# Tuning a nanobody against a winged helix-turn-helix domain

An asparagine at the start of an N-terminal helix is the landmark of this site, with residues from the nanobody's CDR1, CDR3 and framework all hydrogen-bonding to it. The target is a winged helix-turn-helix domain-containing protein from Eubacteriales.

Target sequence: MLNNNDYIILSSVRDKDNNLGLCKARGMTIDSLVDKSKLSTSTVRRSIKKLLDREFIDYGVRQINKNTFYVTEKGLMELKSVSKIIKIKGDNL

Starting nanobody, numbered sequentially along the chain: QVQLQESGGGLVQAGGSLRLSCAASGSISSSDSMGWYRQAPGKQREFVAISGSSMILYAGSVKGRFTISRDNAKNTVYLQMNSLEPEDTAVYYCNVDKNGIDYWGQGTQVTVSA

Co-folded model of the target and the binder:
């Protein structure tokens, strides 16, 4: 079952604004996911493992010495009913 | 260890409003994400809303009607539920994901009558 951070990371792998994570050729790196999600590297890695096991994401074409990830059709179906609001740090209300 | 206590559930007529609260005790920080999930009878548990450090997520079925908010000083997350419909009837669960460990509350029942 997916938890809070898994949904955050899955939503972050699909990066429409930069045309990343939507296909195998243009995967997101862990460093990019850490930056986008603002979660720790260890949290991102744990969620990536769970999302891979559930087949919501898969490995993309490697960048030099770095794995990349993209959202599968199964992952897109899971995201279909998700609405995202990006909050600026410090605006909690 | 983290302990979660939901409150604010009850019986309400369609079109009404409820506000759920979830107080967290123990070791928790503002960077730990908190969220709401629900499970209707005979259905799988589903995502409702998540308050993370960088983003807020809503299920499409509740967008515009439900609002998640958070009081970090009290380690409490809220779910304001407006324009309630009978299909919102479920047990609502609070979740915190801390260091790879999921903490769940016992749930609070929300029943929306026609």
């Amino acid at each position: 079952m997916l938890n809070n951070n898994d949904y955050i990371i899955l939503s972050s792998v699909r990066d429409k604004d930069n045309n990343l994570g939507l296909c195998k050729a243009r995967g997101m790196t862990i460093d990019s996911l850490v930056d986008k999600s603002k979660l720790s590297t260890s949290t991102v890695r744990r969620s990536i493992k769970k999302l891979l096991d559930r087949e919501f994401i898969d490995y993309g074409v490697r960048q030099i010495n770095k794995n990349t990830f993209y959202v599968t059709e199964k992952g897109l179906m899971e995201l279909k009913s998700v609405s995202k609001i990006i909050k600026i740090k410090g605006d909690n209300l | 260890q983290v302990q979660l206590q939901e409150s604010g559930g009850g019986l309400v007529q369609a079109g009404g409003s409820l506000r759920l609260s979830c107080a967290a005790s123990g070791s928790i920080s503002s960077s730990d994400s908190m969220g709401w999930y629900r499970q209707a009878p005979g259905k799988q548990r589903e995502f409702v809303a998540i308050s993370g450090s960088s983003m807020i997520l809503y299920a499409g079925s509740v967008k515009g009607r439900f609002t998640i908010s958070r009081d970090n000083a009290k380690n409490t997350v809220y779910l304001q539920m407006n324009s309630l419909e009978p299909e919102d009837t479920a047990v609502y669960y609070c979740n915190v994901d801390k260091n790879g460990i999921d903490y769940w509350g016992q749930g609070t029942q929300v029943t929306v009558s026609a």

That asparagine is target N4. Nearby, the binder's CDR2 runs along the target's C-terminal strand, V82 to I86, and covers the helix residues Y7 and I8. All structures here are predicted, and every verdict on binding is computed from them rather than measured. Each step mutates the parent, meaning the best binder so far.

## Step 1: N99S

N99 in CDR3 only grazes target R46. Put simply, N99S is predicted to leave binding about as it was. Serine grazes R46 too, suggesting that this peripheral position contributes little. The parent stays.

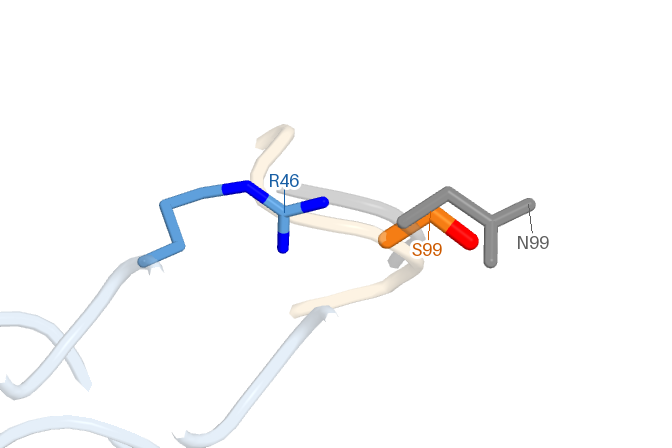
N99S beside target R46, with the old side chain gray, the new one orange and target residues blue. Each close-up shows one of several predicted models, with close polar atoms joined by dashes; the text follows the consensus of the predictions, so the two can differ.

## Step 2: A59P

A59, at the end of CDR2, brushes target S81. The computed verdict on A59P is beneficial, and it becomes the parent. Proline brushes both S81 and V82, while binder K63 loses its hydrogen bond to target S83. Such light contacts explain little, but the ring may stiffen the backbone between binder Y58 and G60, which both bond to the target's main chain.

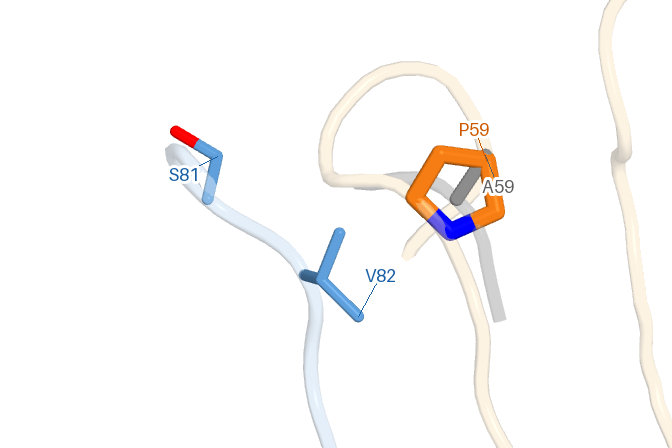
A59P with target S81 and V82.

## Step 3: S53N

S53 in CDR2 lightly touches target S37, K38 and K87. The model suggests that S53N hardly affects recognition. Asparagine settles against K38 and binder S54 gains a bond to the target's K36 backbone, but binder I56 leaves target L93. These shifts may cancel, and the parent stays.

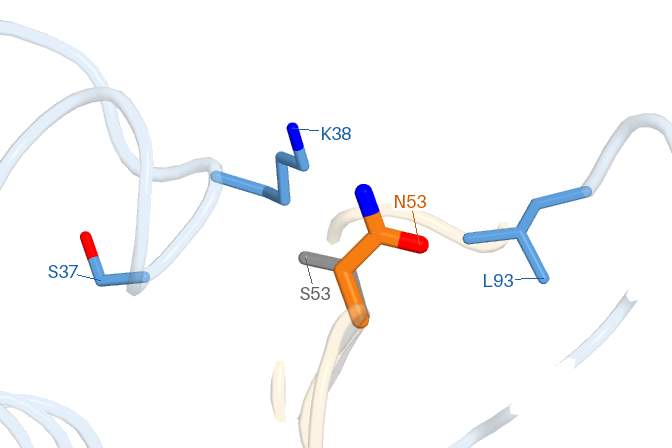
S53N with target S37, K38 and L93.

## Step 4: S33K

S33 in CDR1 hydrogen-bonds to target N5 and, through its backbone, to N4. S33K is predicted to make the binder hold far less tightly, and is dropped. No reliable pose emerges. A long, charged lysine probably cannot fit where serine makes its short-range bond.

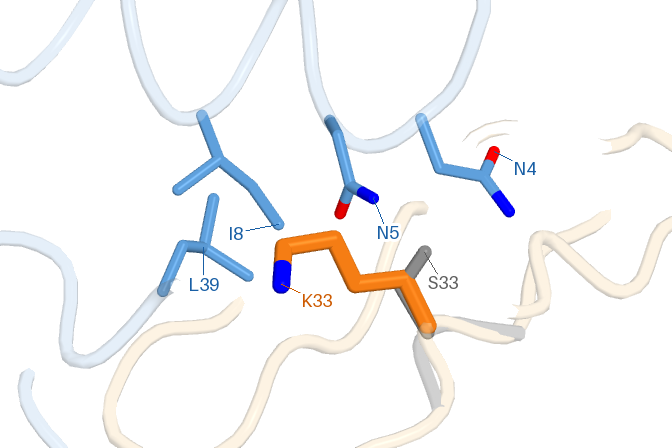
S33K laid onto the parent's pose, with target N4, N5, I8 and L39.

## Step 5: Y58Q

Y58 in CDR2 pairs backbone to backbone with target S83 and rests against I85. The computed verdict on Y58Q is detrimental, so the parent stays. Glutamine merely skims V82 and S83, losing both the pairing and the I85 contact. The aromatic ring plausibly holds this stretch of backbone in register.

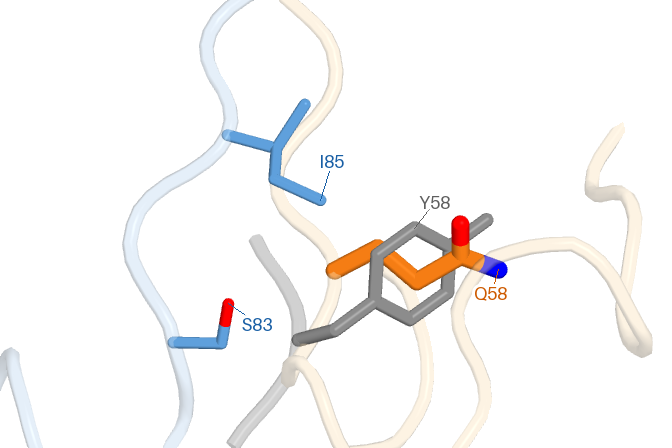
Y58Q with target S83 and I85.

## Step 6: S51Q

S51 in CDR2 hydrogen-bonds to target K87. The model suggests that S51Q hinders recognition, and it is not kept. Glutamine finds no lasting partner, and binder I56 again leaves target L93. Serine's short reach seems to matter more than polarity alone.

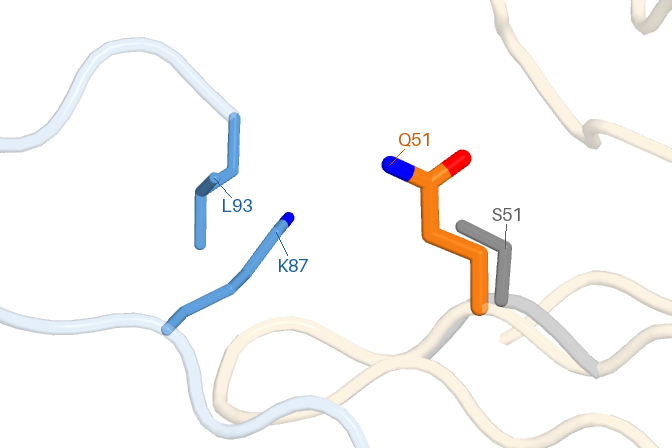
S51Q with target K87 and L93.

## Step 7: S33T+S54L+L57F

S33 bonds to target N4 and N5. S54 bonds to the backbones of target S37 and K87 and touches K38, while L57 nestles among target Y7, I8, S11, V82 and K84. Together the mutations are predicted to weaken binding greatly, and the parent stays. The complex cannot be modelled with confidence. All three add bulk, so crowding is plausible, though none can be singled out.

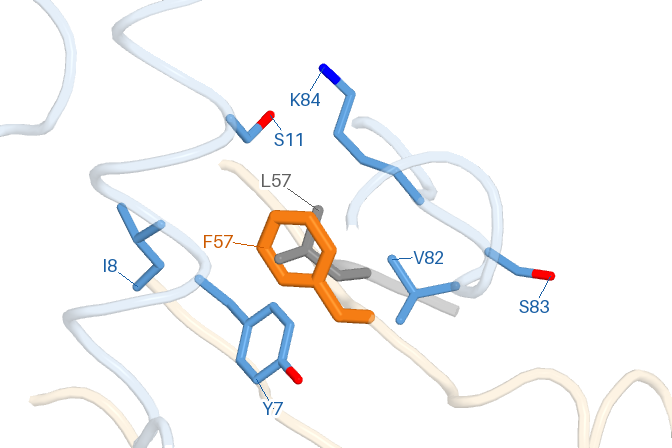
L57F with target Y7, I8, S11, V82, S83 and K84.

## Step 8: M55E+D97N

M55 in CDR2 lies against target I8 and K84. D97 in CDR3 hydrogen-bonds to target N3 and N5 and touches N4. The pair is computed to be beneficial and becomes the parent.

E55 keeps methionine's contacts, while N97 retains only the N5 bond. Binder S33 gains a bond to N4, and the bond to the target's S37 backbone passes from binder S54 to S53. Glutamate may suit this lysine-rich stretch, although no salt bridge appears, and the credit cannot be divided between the mutations.

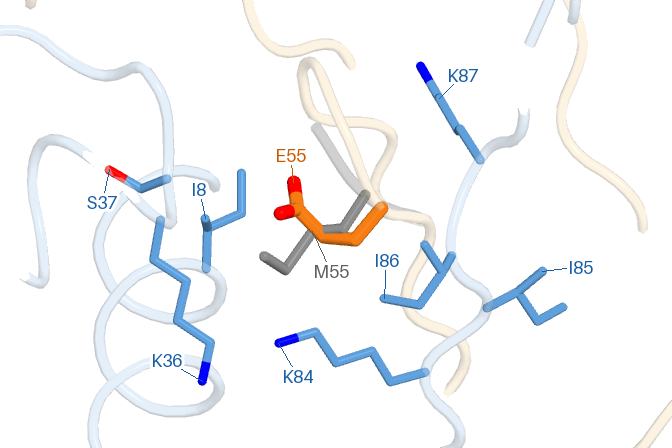
M55E with target I8, K36, S37 and K84 through K87.

## Step 9: G35L+I56M+L57I

G35 in CDR1 just reaches target N4. I56 pairs with the target's I85 backbone and touches K87 and L93, and L57 sits between the target's helix and strand. The model suggests that this trio severely hinders recognition, and it is discarded. No trustworthy pose results. Leucine could crowd N4, or a beta-branched residue could fit poorly at 57, but this step cannot say which mutation is responsible.

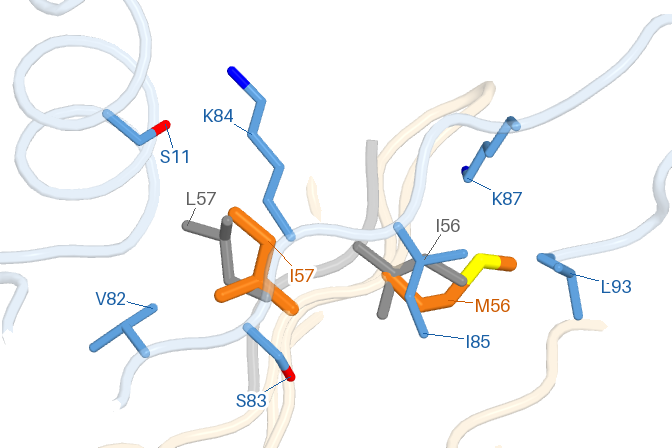
L57I and I56M laid onto the parent's pose, with target S11, V82 through I85, K87 and L93.

## Step 10: S51N+E55S

In this parent, S51 bonds to target K87 and the L93 backbone, and E55 touches target I8 and K84. The double mutant is predicted to bind less tightly, so the parent stays. N51 keeps K87 but loses L93, and S55 keeps K84 but loses I8. Either loss, or removal of the negative charge, could outweigh the contacts binder S54 regains with target S37 and K38.

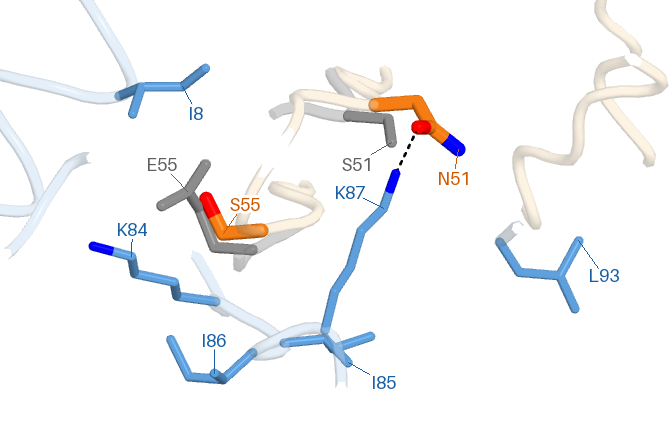
E55S and S51N with target I8, K84 through K87, and L93.

## Step 11: I56M+N95S+D102S

I56 pairs with target I85 and touches K87 and L93. In CDR3, N95 bonds to target N4, and D102 bonds to and rests against target N3. The computed verdict is beneficial, and all three carry forward.

M56 preserves the pairing and trades L93 for side-chain contact with I85. S95 bonds to N4 through its backbone, and S102 still bonds to N3. Binder N97 now lies against N3 and N4 and bonds to N4, although S33 loosens its hold on N4 and E55 leaves target I8. The smaller serines may let CDR3 settle closer, but the gain belongs to the set.

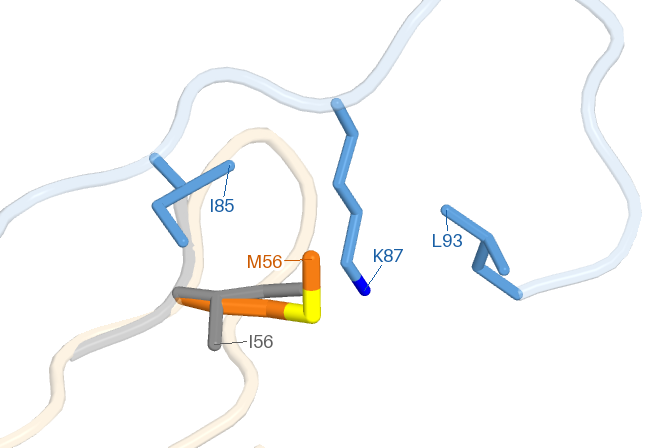
I56M with target I85, K87 and L93.

## Step 12: S53Y+M56I+S95Y

S53 skims target S37, K38 and K87, M56 lies along target I85 and K87, and S95 bonds to target N4. The model suggests that recognition suffers badly, and the parent stays. The variant has no dependable pose. Since earlier parents carried isoleucine at 56, suspicion falls on the bulky tyrosines, perhaps especially the one facing the crowded N4 site.

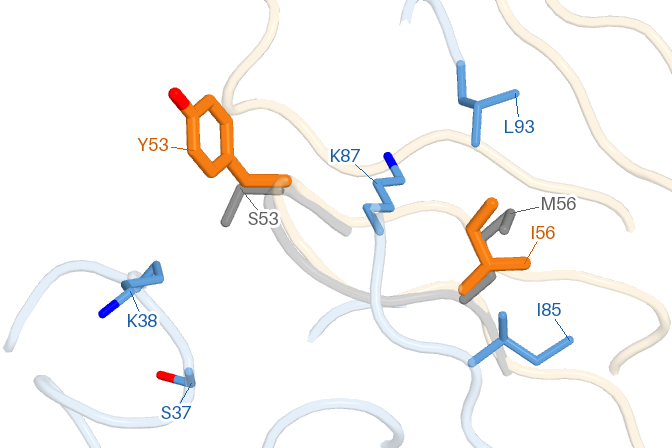
M56I and S53Y laid onto the parent's pose, with target S37, K38, I85, K87 and L93.

## Step 13: Y58V

Y58 still pairs with target S83 and leans on I85. Y58V is predicted to bind far less tightly and is dropped. No convincing pose is found. Valine is hydrophobic and favors strands, so this result, alongside Y58Q, suggests that the position needs the broad surface of a ring.

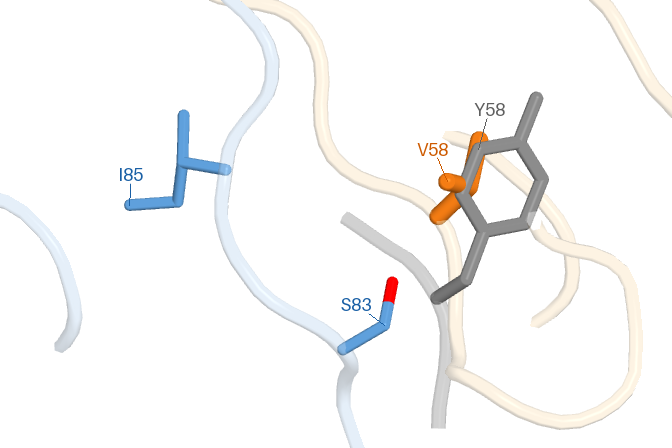
Y58V with target S83 and I85.

## Step 14: M56A+L57K

M56 contacts target I85 and K87, while L57 sits among target Y7, I8, S11, V82 and K84. The computed verdict is strongly detrimental, and the parent stays. The model cannot place this binder reliably. Alanine removes packing surface and lysine brings a positive charge into a largely nonpolar groove beside K84, so either could be responsible.

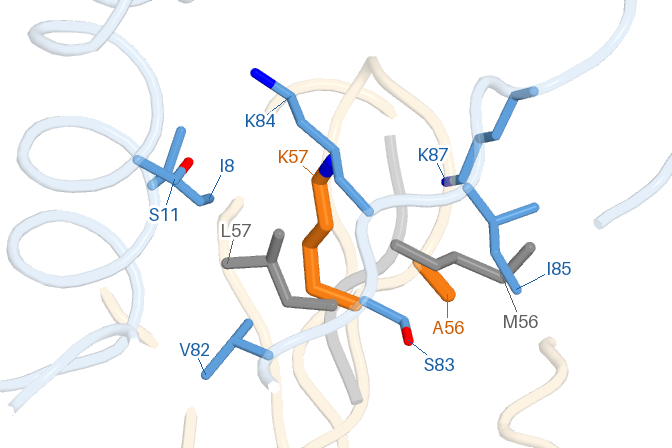
L57K and M56A laid onto the parent's pose, with target I8, S11, V82 through I85, and K87.

## Step 15: G52N

G52 in CDR2 bonds to target K87 through its backbone. The model suggests that G52N hinders recognition, and it is not kept. Asparagine retains that bond and reaches target I8, and binder E55 gains a salt bridge to target K84, while binder W104 leaves target M1. The contacts do not readily explain the decline; the turn may need glycine's backbone freedom.

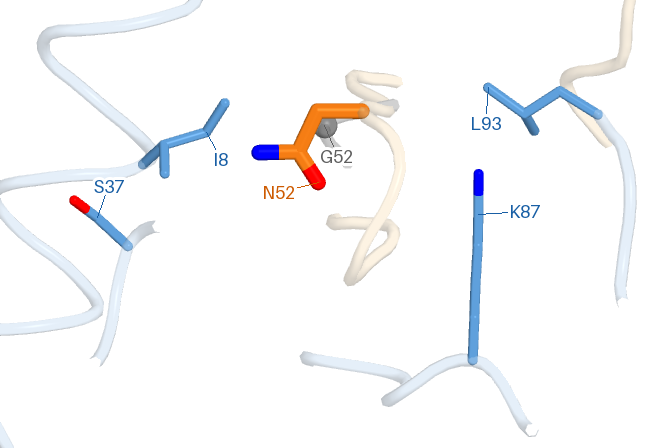
G52N with target I8, S37, K87 and L93.

## Step 16: I50K

I50 in CDR2 sits against target N4, Y7 and I8. I50K is predicted to weaken binding greatly, and the parent stays. No credible pose remains, probably because lysine would bury an unpaired charge against a mostly hydrophobic helix face.

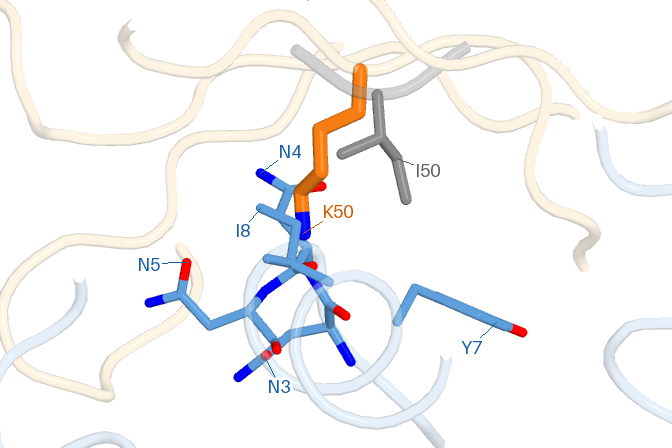
I50K laid onto the parent's pose, with target N3, N4, N5, Y7 and I8.

## The resulting design

The best design is that of step 11, carrying M55E+I56M+A59P+N95S+D97N+D102S. Its interface is confidently modelled, and it is predicted to bind far better than the starting nanobody.

Final sequence: QVQLQESGGGLVQAGGSLRLSCAASGSISSSDSMGWYRQAPGKQREFVAISGSSEMLYPGSVKGRFTISRDNAKNTVYLQMNSLEPEDTAVYYCSVNKNGISYWGQGTQVTVSA

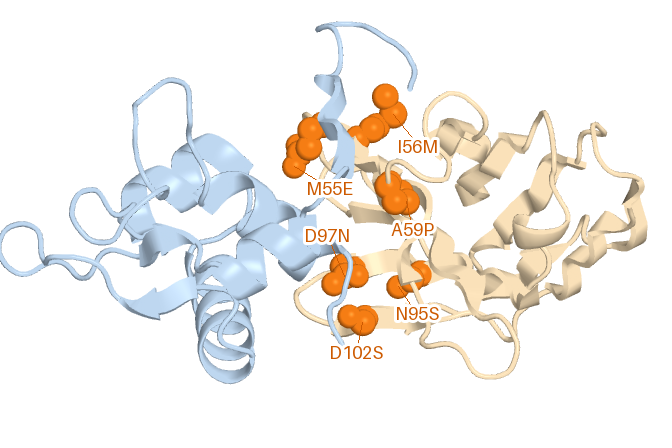
The whole final complex, with the target pale blue, the binder pale orange and side chains that differ from the start as orange spheres.

## What this target wants

Around target N3, N4 and N5, the predictions favor compact, neutral hydrogen-bonding residues: serine at binder positions 33, 95 and 102 and asparagine at 97, alongside framework Y37. The CDR3 choices are supported only in combination.

Over target Y7, I8 and V82, they favor the hydrophobic cover of binder F47, I50 and L57. Every variant that alters 50 or 57 loses its pose, though 57 is never changed alone.

Along the target strand, they favor backbone pairing through binder 54, 56, 58 and 60, with methionine or isoleucine at 56, tyrosine at 58 and proline at 59. Glutamate at 55 is accommodated beside target K84, and small S51 and G52 suit target K87. Binder 53 and 99 tolerate exchanges between serine and asparagine.

The predictions argue against lysine at 33 or 50, against losing the ring at 58, and against enlarging 51 or 52, even when the larger residue adds contacts.